The binder covered a mostly helical face of a pectinesterase inhibitor domain-containing protein from Rosales, where leucines lay among lysines and polar side chains, with a proline-glycine loop at one end.

Target sequence: MKNFISLAFIFLIQVSLLPASQCRVYLPMDASLIDKTCEQTPNYDVCVSTLNSDPQSTGADVKGLGLIMVDAVKDKATGALNKAAELLKQSPGDQALLSCVKIYNEVLQNDVPQGSQAFTQGDSKSAEQGMNDIATEADSCESGFSSSSPLVDNNKALLDVAAVAAAIARTLP

The starting design, an 80-residue minibinder, met this face with two helices: NQRLQMLRQRRQQLQQRQARVIESAEEQIKEIKEEDKKNGGENREEAEEEIEEIIEYLVFSIHKYNELLEQIEEQIEEAQ

Predicted starting complex, target first:
């Protein structure tokens, strides 16, 4: 709501310089690039909330939106690693938790940087594959538990943002 | 852009050290569990204490390297 007031002010200034019949052109900001991009992802709400929470999304192109989403993947994997490490201290013999620590570290040290580089280079295929690999690794961690893991919420969040990033990668020109 | 290249090399070195700590912990725990299985659990309490010590060092190292990596990321962002 507050951001609409600032945009309306800018539009009103530009309308005063244009014929009345053209003022409508500046009002259809409802179909922003964020909105159009997120409609192409498997989770519109996660996509929009993630991008809108980052001020760098304003004015970004699709590549920039993808890089913001890779940063969100990094944040989710970092939180997951930290939680898995804390749980492992409480249960040191838990092989499934140790495997998840290894998986999350691999995501952070290899998959995230490679995905970021692929987005930066406009390499749609490599960017999509990198994000799909992260989603697969979140599932692999979850699958290591005989029942629902203590990381189920972390793995779902990581998979959701990775899947959104993969979908954004498919839209790179 | 020698500063940016140097920072990225430092990041890679820290990442590799963290990965080696994780791999070493995994290998040590595997060996302890294999020895415990071979002796029928005769020294299970000692094996569990060793695993606990390895995990405490691992968790401490993960947090330490994550803090250093966060600082490097901030410096890389500033250099860009």
């Amino acid at each position: 709501m507050k951001n609409f007031i600032s945009l309306a002010f800018i539009f009103l200034i530009q309308v005063s310089l244009l014929p009345a019949s053209q003022c409508r052109v500046y009002l259809p900001m409802d179909a922003s690039l964020i909105d159009k991009t997120c409609e192409q992802t498997p989770n519109y709400d996660v996509c929009v909330s993630t991008l809108n929470s980052d001020p760098q999304s304003t004015g970004a192109d699709v590549k920039g939106l993808g890089l913001i989403m890779v940063d969100a993947v990094k944040d989710k994997a970092t939180g997951a690693l930290n939680k898995a490490a804390e749980l492992l201290k409480q249960s040191p013999g838990d092989q499934a938790l140790l495997s998840c620590v290894k998986i999350y570290n691999e995501v952070l040290q290899n998959d995230v940087p490679q995905g970021s580089q692929a987005f930066t280079q406009g390499d749609s295929k490599s960017a999509e594959q990198g994000m799909n690999d992260i989603a697969t690794e979140a599932d692999s961690c979850e699958s290591g538990f005989s029942s629902s893991s203590p990381l189920v919420d972390n793995n779902k969040a990581l998979l959701d943002v990775a899947a959104v990033a993969a979908a954004i990668a498919r839209t790179l020109p | 852009n020698q500063r940016l290249q140097m920072l990225r090399q430092r990041r890679q070195q820290l990442q590799q050290r963290q990965a080696r700590v994780i791999e070493s912990a995994e290998e040590q725990i595997k060996e302890i569990k294999e020895e415990d299985k071979k002796n029928g659990g005769e020294n299970r309490e000692e094996a569990e204490e060793e695993i606990e010590e390895i995990i405490e060092y691992l968790v401490f190292s993960i947090h330490k390297y994550n803090e250093l990596l966060e600082q490097i990321e901030e410096q890389i962002e500033e250099a860009q």

All structures and outcomes here were computed by a prediction model, so real binding may differ. Each step was made from, and compared with, the best design so far, called the parent sequence.

Step 1, Q15T+V59E+H63N, underperformed badly in silico. Binder V59 had rested against target A85 and K89, while Q15 and H63 only grazed the surface. The variant could not be placed reliably. Putting a charge at a packing position may have been costly, but that mutation was not isolated.

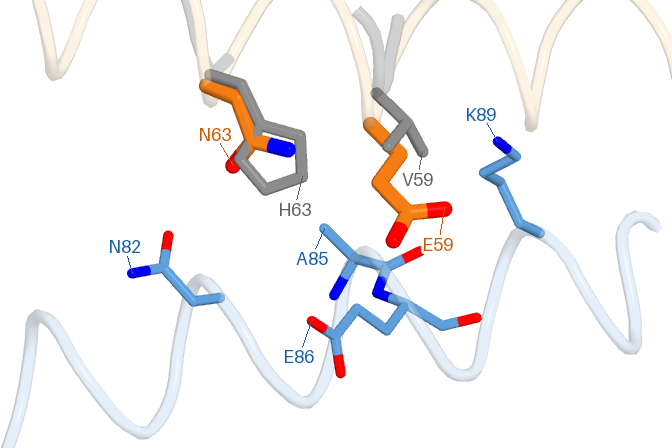
V59E and H63N overlaid on the parent pose, with old side chains gray, new ones orange and target N82, A85, E86 and K89 blue. Here and below, any dashes link polar atoms that lie close in one sampled model; the discussion ignores those that don't recur across predictions.

With V59I in step 2, the modelled interface improved. On helix 2, isoleucine kept valine's contacts with target A85 and K89 and also reached L88, so its extra carbon probably filled hydrophobic space. Binder N66 gained a hydrogen bond to target N105, though I55 lost target K89. V59I was carried forward.

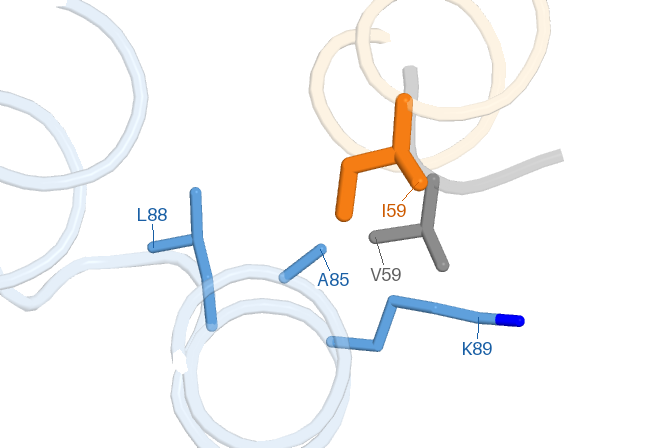
V59I beside target A85, L88 and K89.

Step 3 introduced I22Y+K33V+L58F, and the modelled interface deteriorated sharply. Binder I22 had lain against target K102, K33 had hydrogen-bonded to the G93 backbone, and L58 had brushed L98. No dependable pose emerged. Valine cannot make that bond, and the aromatic rings may have been too bulky.

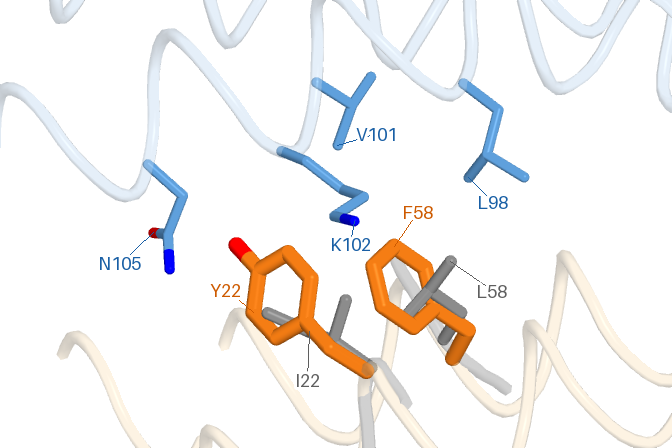
I22Y and L58F overlaid on the parent pose, near target L98, V101, K102 and N105.

E26M, step 4, underperformed by a wide margin in silico. On helix 1, E26 had packed against target K102 and formed a salt bridge with it. With neutral methionine the binder's placement became uncertain, suggesting that this parent sequence relied on the charge pair.

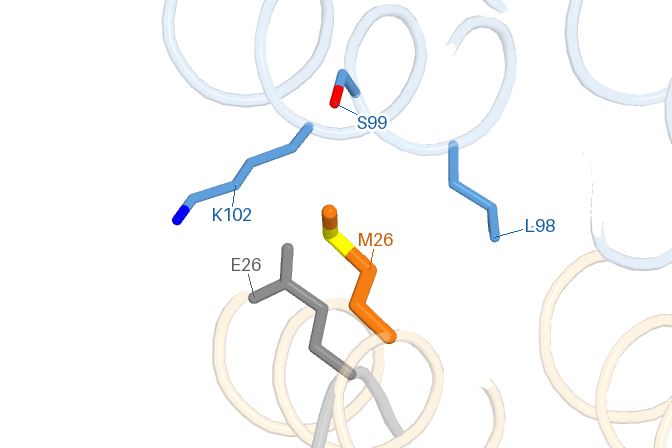
E26M with target L98, S99 and K102.

In step 5, I22L+I51V+E52D made the modelled interface deteriorate greatly. Binder L22 still met target K102 and V51 still met P92, but the shorter D52 hardly reached P92, and I59 lost target L88. These small losses did not fully explain so large a drop.

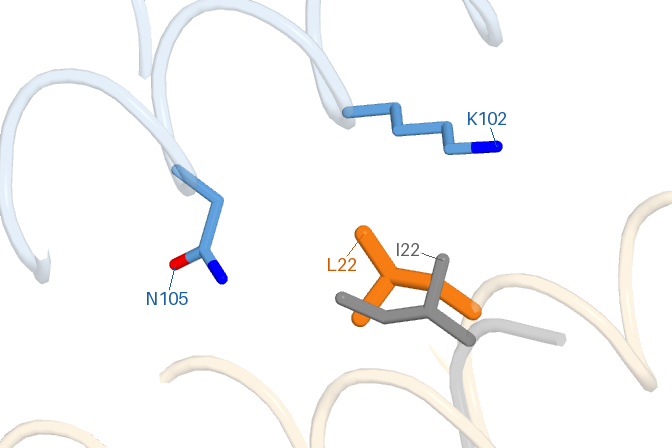
I22L next to target K102 and N105.

Step 6, K33Q, performed about level with the parent sequence in silico and was not kept. Glutamine preserved the hydrogen bond to the target's G93 backbone and added one to Q95, while binder I59 lost target L88. A hydrogen-bond donor seemed sufficient here, charged or not.

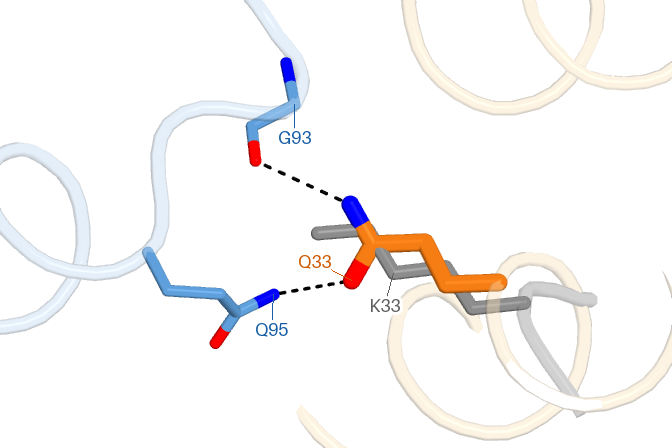
K33Q with target G93 and Q95.

Q15R+A19L+N66L, in step 7, outperformed the parent sequence in silico. On helix 1, R15 kept a hydrogen bond to the backbone of target Q109 and added one to its side chain, while L19 made no lasting contact. On helix 2, L66 traded hydrogen bonds to target N105 and Q109 for packing against L108 and Q109, plausibly a better match for a partly hydrophobic patch. Binder I62, H63 and E73 also engaged target N105, N82 and P113, respectively. All three mutations were kept, their separate contributions unknown.

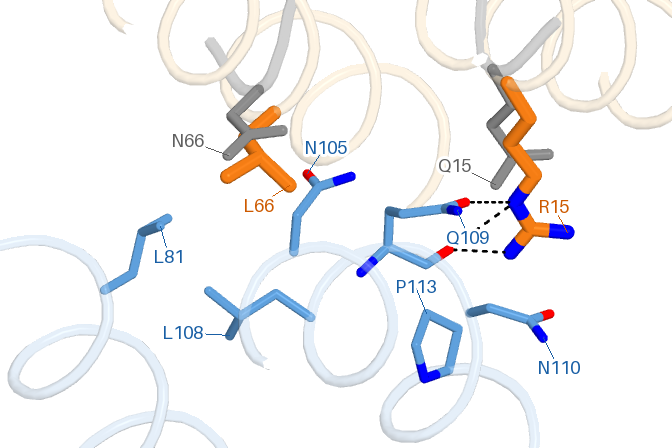
N66L and Q15R among target L81, N105, L108, Q109, N110 and P113.

After E26I+I62L+H63E in step 8, the modelled interface deteriorated severely, leaving no trustworthy pose. The replaced residues had supplied the salt bridge to target K102, packing against N105 and a hydrogen bond to N82. Disturbing any of these could have contributed.

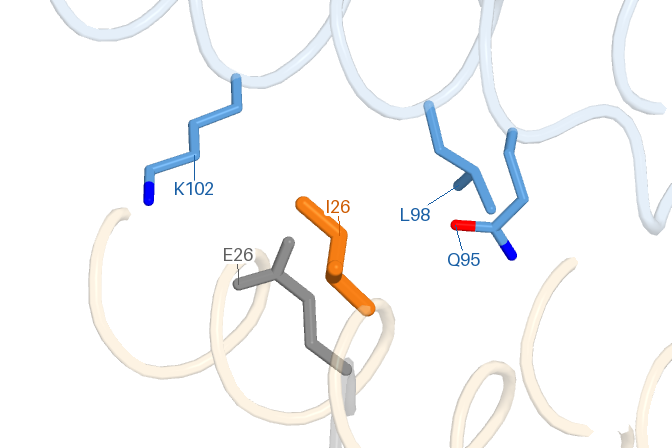
E26I near target Q95, L98 and K102.

Step 9, R15S+I22V+L66W, heavily underperformed in silico. Binder S15 bonded to the side chain of target Q109 but no longer to its backbone, V22 retained K102, and W66 covered L81 and L108. Despite some new packing nearby, binder Q18 and I62 lost target N105, and H63 lost N82. The large indole may have shifted the helices.

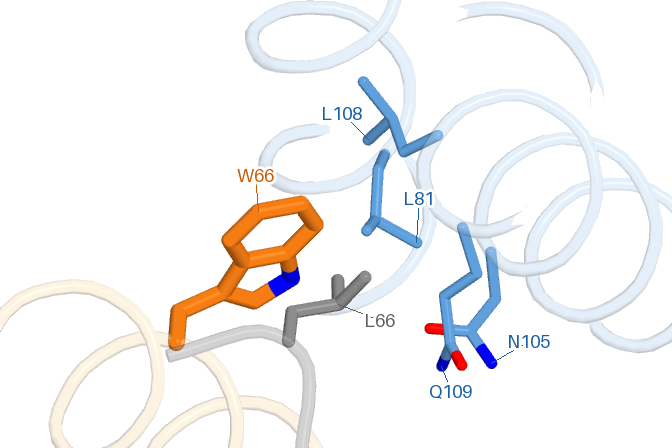
L66W with target L81, N105, L108 and Q109.

Step 10 combined R15H+I22T+I55F+I59D, and the modelled interface deteriorated steeply. The binder had no well-defined position. Previously, I55 had covered target L88 and P92, and I59 had covered A85 and K89. A bulky ring and a carboxylate probably suited this patch poorly, although the helix 1 mutations also altered the partners of target Q109 and K102.

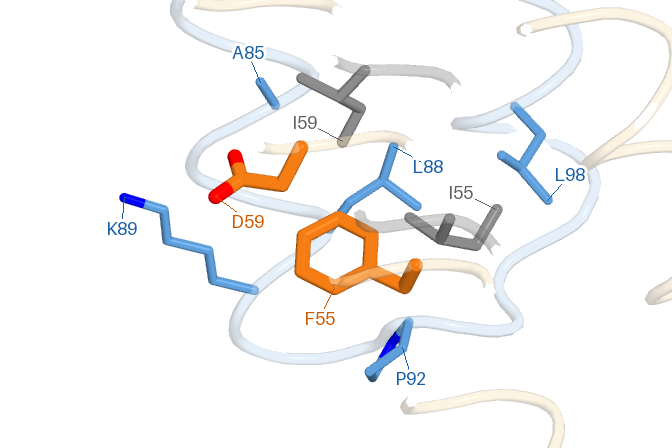
I55F and I59D beside target A85, L88, K89, P92 and L98.

In step 11, E26K+L58Q+L66Y+E73Q greatly underperformed in silico, with no reliable complex to inspect. Lysine replaced the salt-bridge partner of target K102 and may have been repelled. The residues that had covered target L108 and P113 changed too, so the cause remained open.

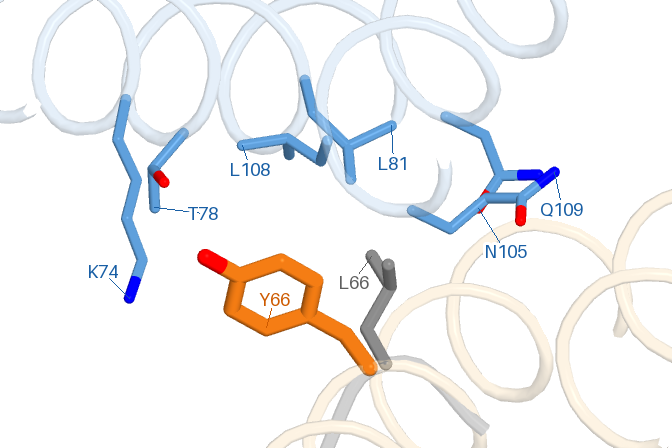
L66Y overlaid on the parent pose, near target K74, T78, L81, N105, L108 and Q109.

Step 12 applied E26M to the current parent sequence, and the modelled interface deteriorated sharply. Methionine lay against target L98 and K102, and binder E23 took over the salt bridge. However, R15 lost a hydrogen bond to target Q109, I62 lost N105 and H63 lost N82. The local gain apparently came at the expense of the fit elsewhere.

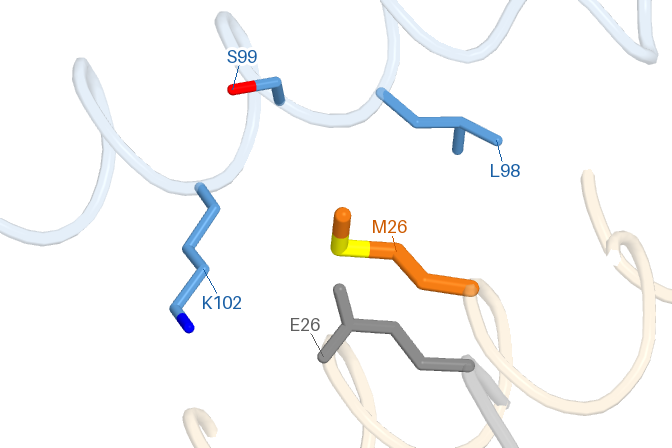
E26M beside target L98, S99 and K102.

E26I+L66M+L69V+E70Q underperformed in silico in step 13. Binder I26 packed against target L98 and K102, and E23 again paired with K102. On helix 2, M66 only skimmed the patch leucine had covered, Q70 gave up a salt bridge to target K74, and E73 lost P113. That end of the helix seemed to have loosened.

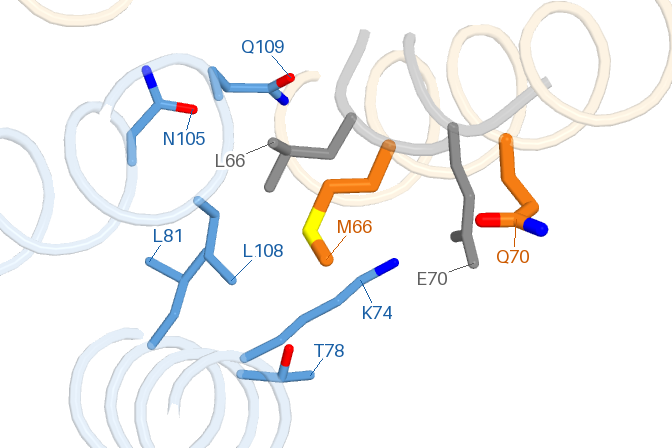
L66M and E70Q with target K74, T78, L81, N105, L108 and Q109.

With R15Q+H63Q+Y65R+L66Q in step 14, the modelled interface deteriorated greatly. Binder Q15 lacked arginine's bond to the side chain of target Q109, Q63 lost N82, and R65 found no stable partner. Polar Q66 merely brushed target L108 and Q109, consistent with a preference for leucine there.

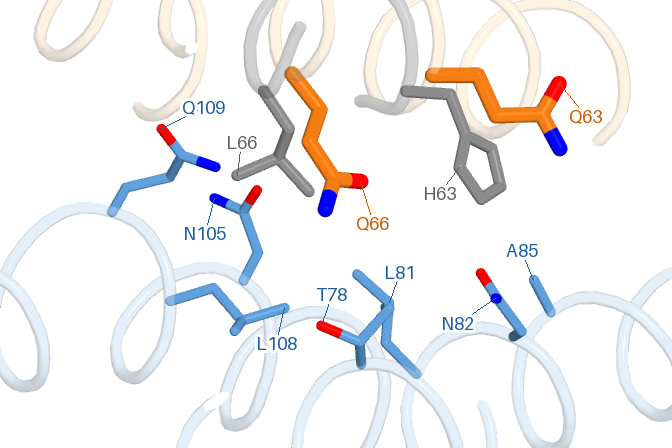
L66Q and H63Q near target L81, N82, A85, L108 and Q109.

Step 15, E26M+E56D+Y65N+L69H, outperformed the parent sequence in silico. Binder M26 moved off target K102 onto L98 and S99. N65 hydrogen-bonded to target Q109, which tyrosine had not engaged, and H69 packed against it where leucine had only grazed. D56 lightly touched target K89. Helix 1 also changed partners: R15 exchanged its Q109 hydrogen bonds for a salt bridge with target E106 and packing against N110, L19 reached K102, and Q18 lost its bond to N105. Since E26M alone had twice done badly, the accompanying mutations probably allowed an arrangement that accommodated it. All four were kept.

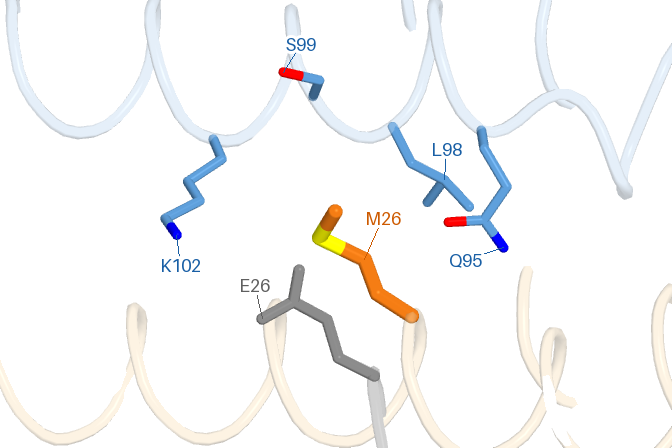
E26M among target Q95, L98, S99 and K102.

In step 16, Q18Y+I55V+D56W underperformed in silico. Binder Y18 packed against target N105, V55 retained L88 and P92, and W56 made no persistent contact. Packing even increased elsewhere, so the contacts did not explain the decline.

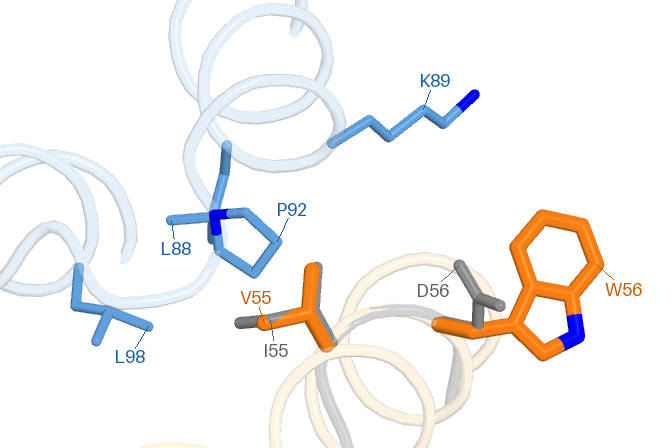
I55V and D56W with target L88, K89, P92 and L98.

The best design came from step 15 and carried Q15R+A19L+E26M+E56D+V59I+Y65N+N66L+L69H. It far outperformed the start in silico, with a confidently predicted interface.

Final sequence: NQRLQMLRQRRQQLRQRQLRVIESAMEQIKEIKEEDKKNGGENREEAEEEIEEIIDYLIFSIHKNLELHEQIEEQIEEAQ

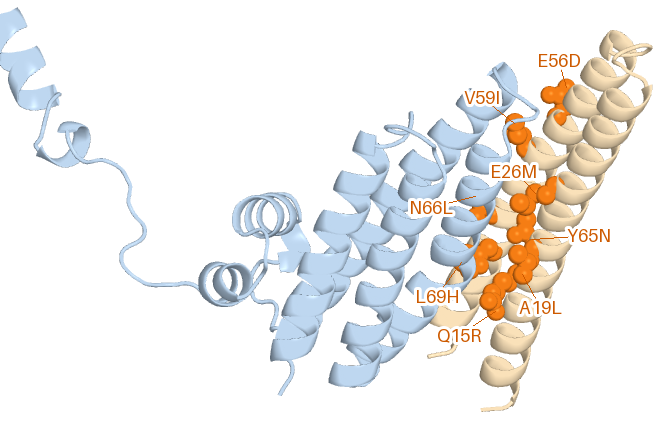
The final complex, with the target pale blue, the binder pale orange and side chains that differ from the start as orange spheres.

Overall, the predictions favored medium-sized aliphatic side chains along binder helix 2: I51 and I55 around target P92 and L88, I59 on A85 and K89, I62 on L81, and L66 on L108. Only V59I was shown to help by itself. On helix 1, they favored L19 and I22 against the hydrocarbon stem of target K102, with M26 on L98.

Around that core, they favored complementary polar groups. Binder R15, E23 and E70 formed salt bridges with target E106, K102 and K74, respectively. Lysine or glutamine at binder position 33 served the target's G93 backbone, and binder N65 and H69 engaged target Q109.

The predictions disfavored combinations that put an acid at binder position 59, replaced I22 or I55, or exchanged L66 for an aromatic, methionine or glutamine, although none of those mutations was tested alone. Position 26 depended on context: glutamate was favored until methionine arrived together with mutations on helix 2.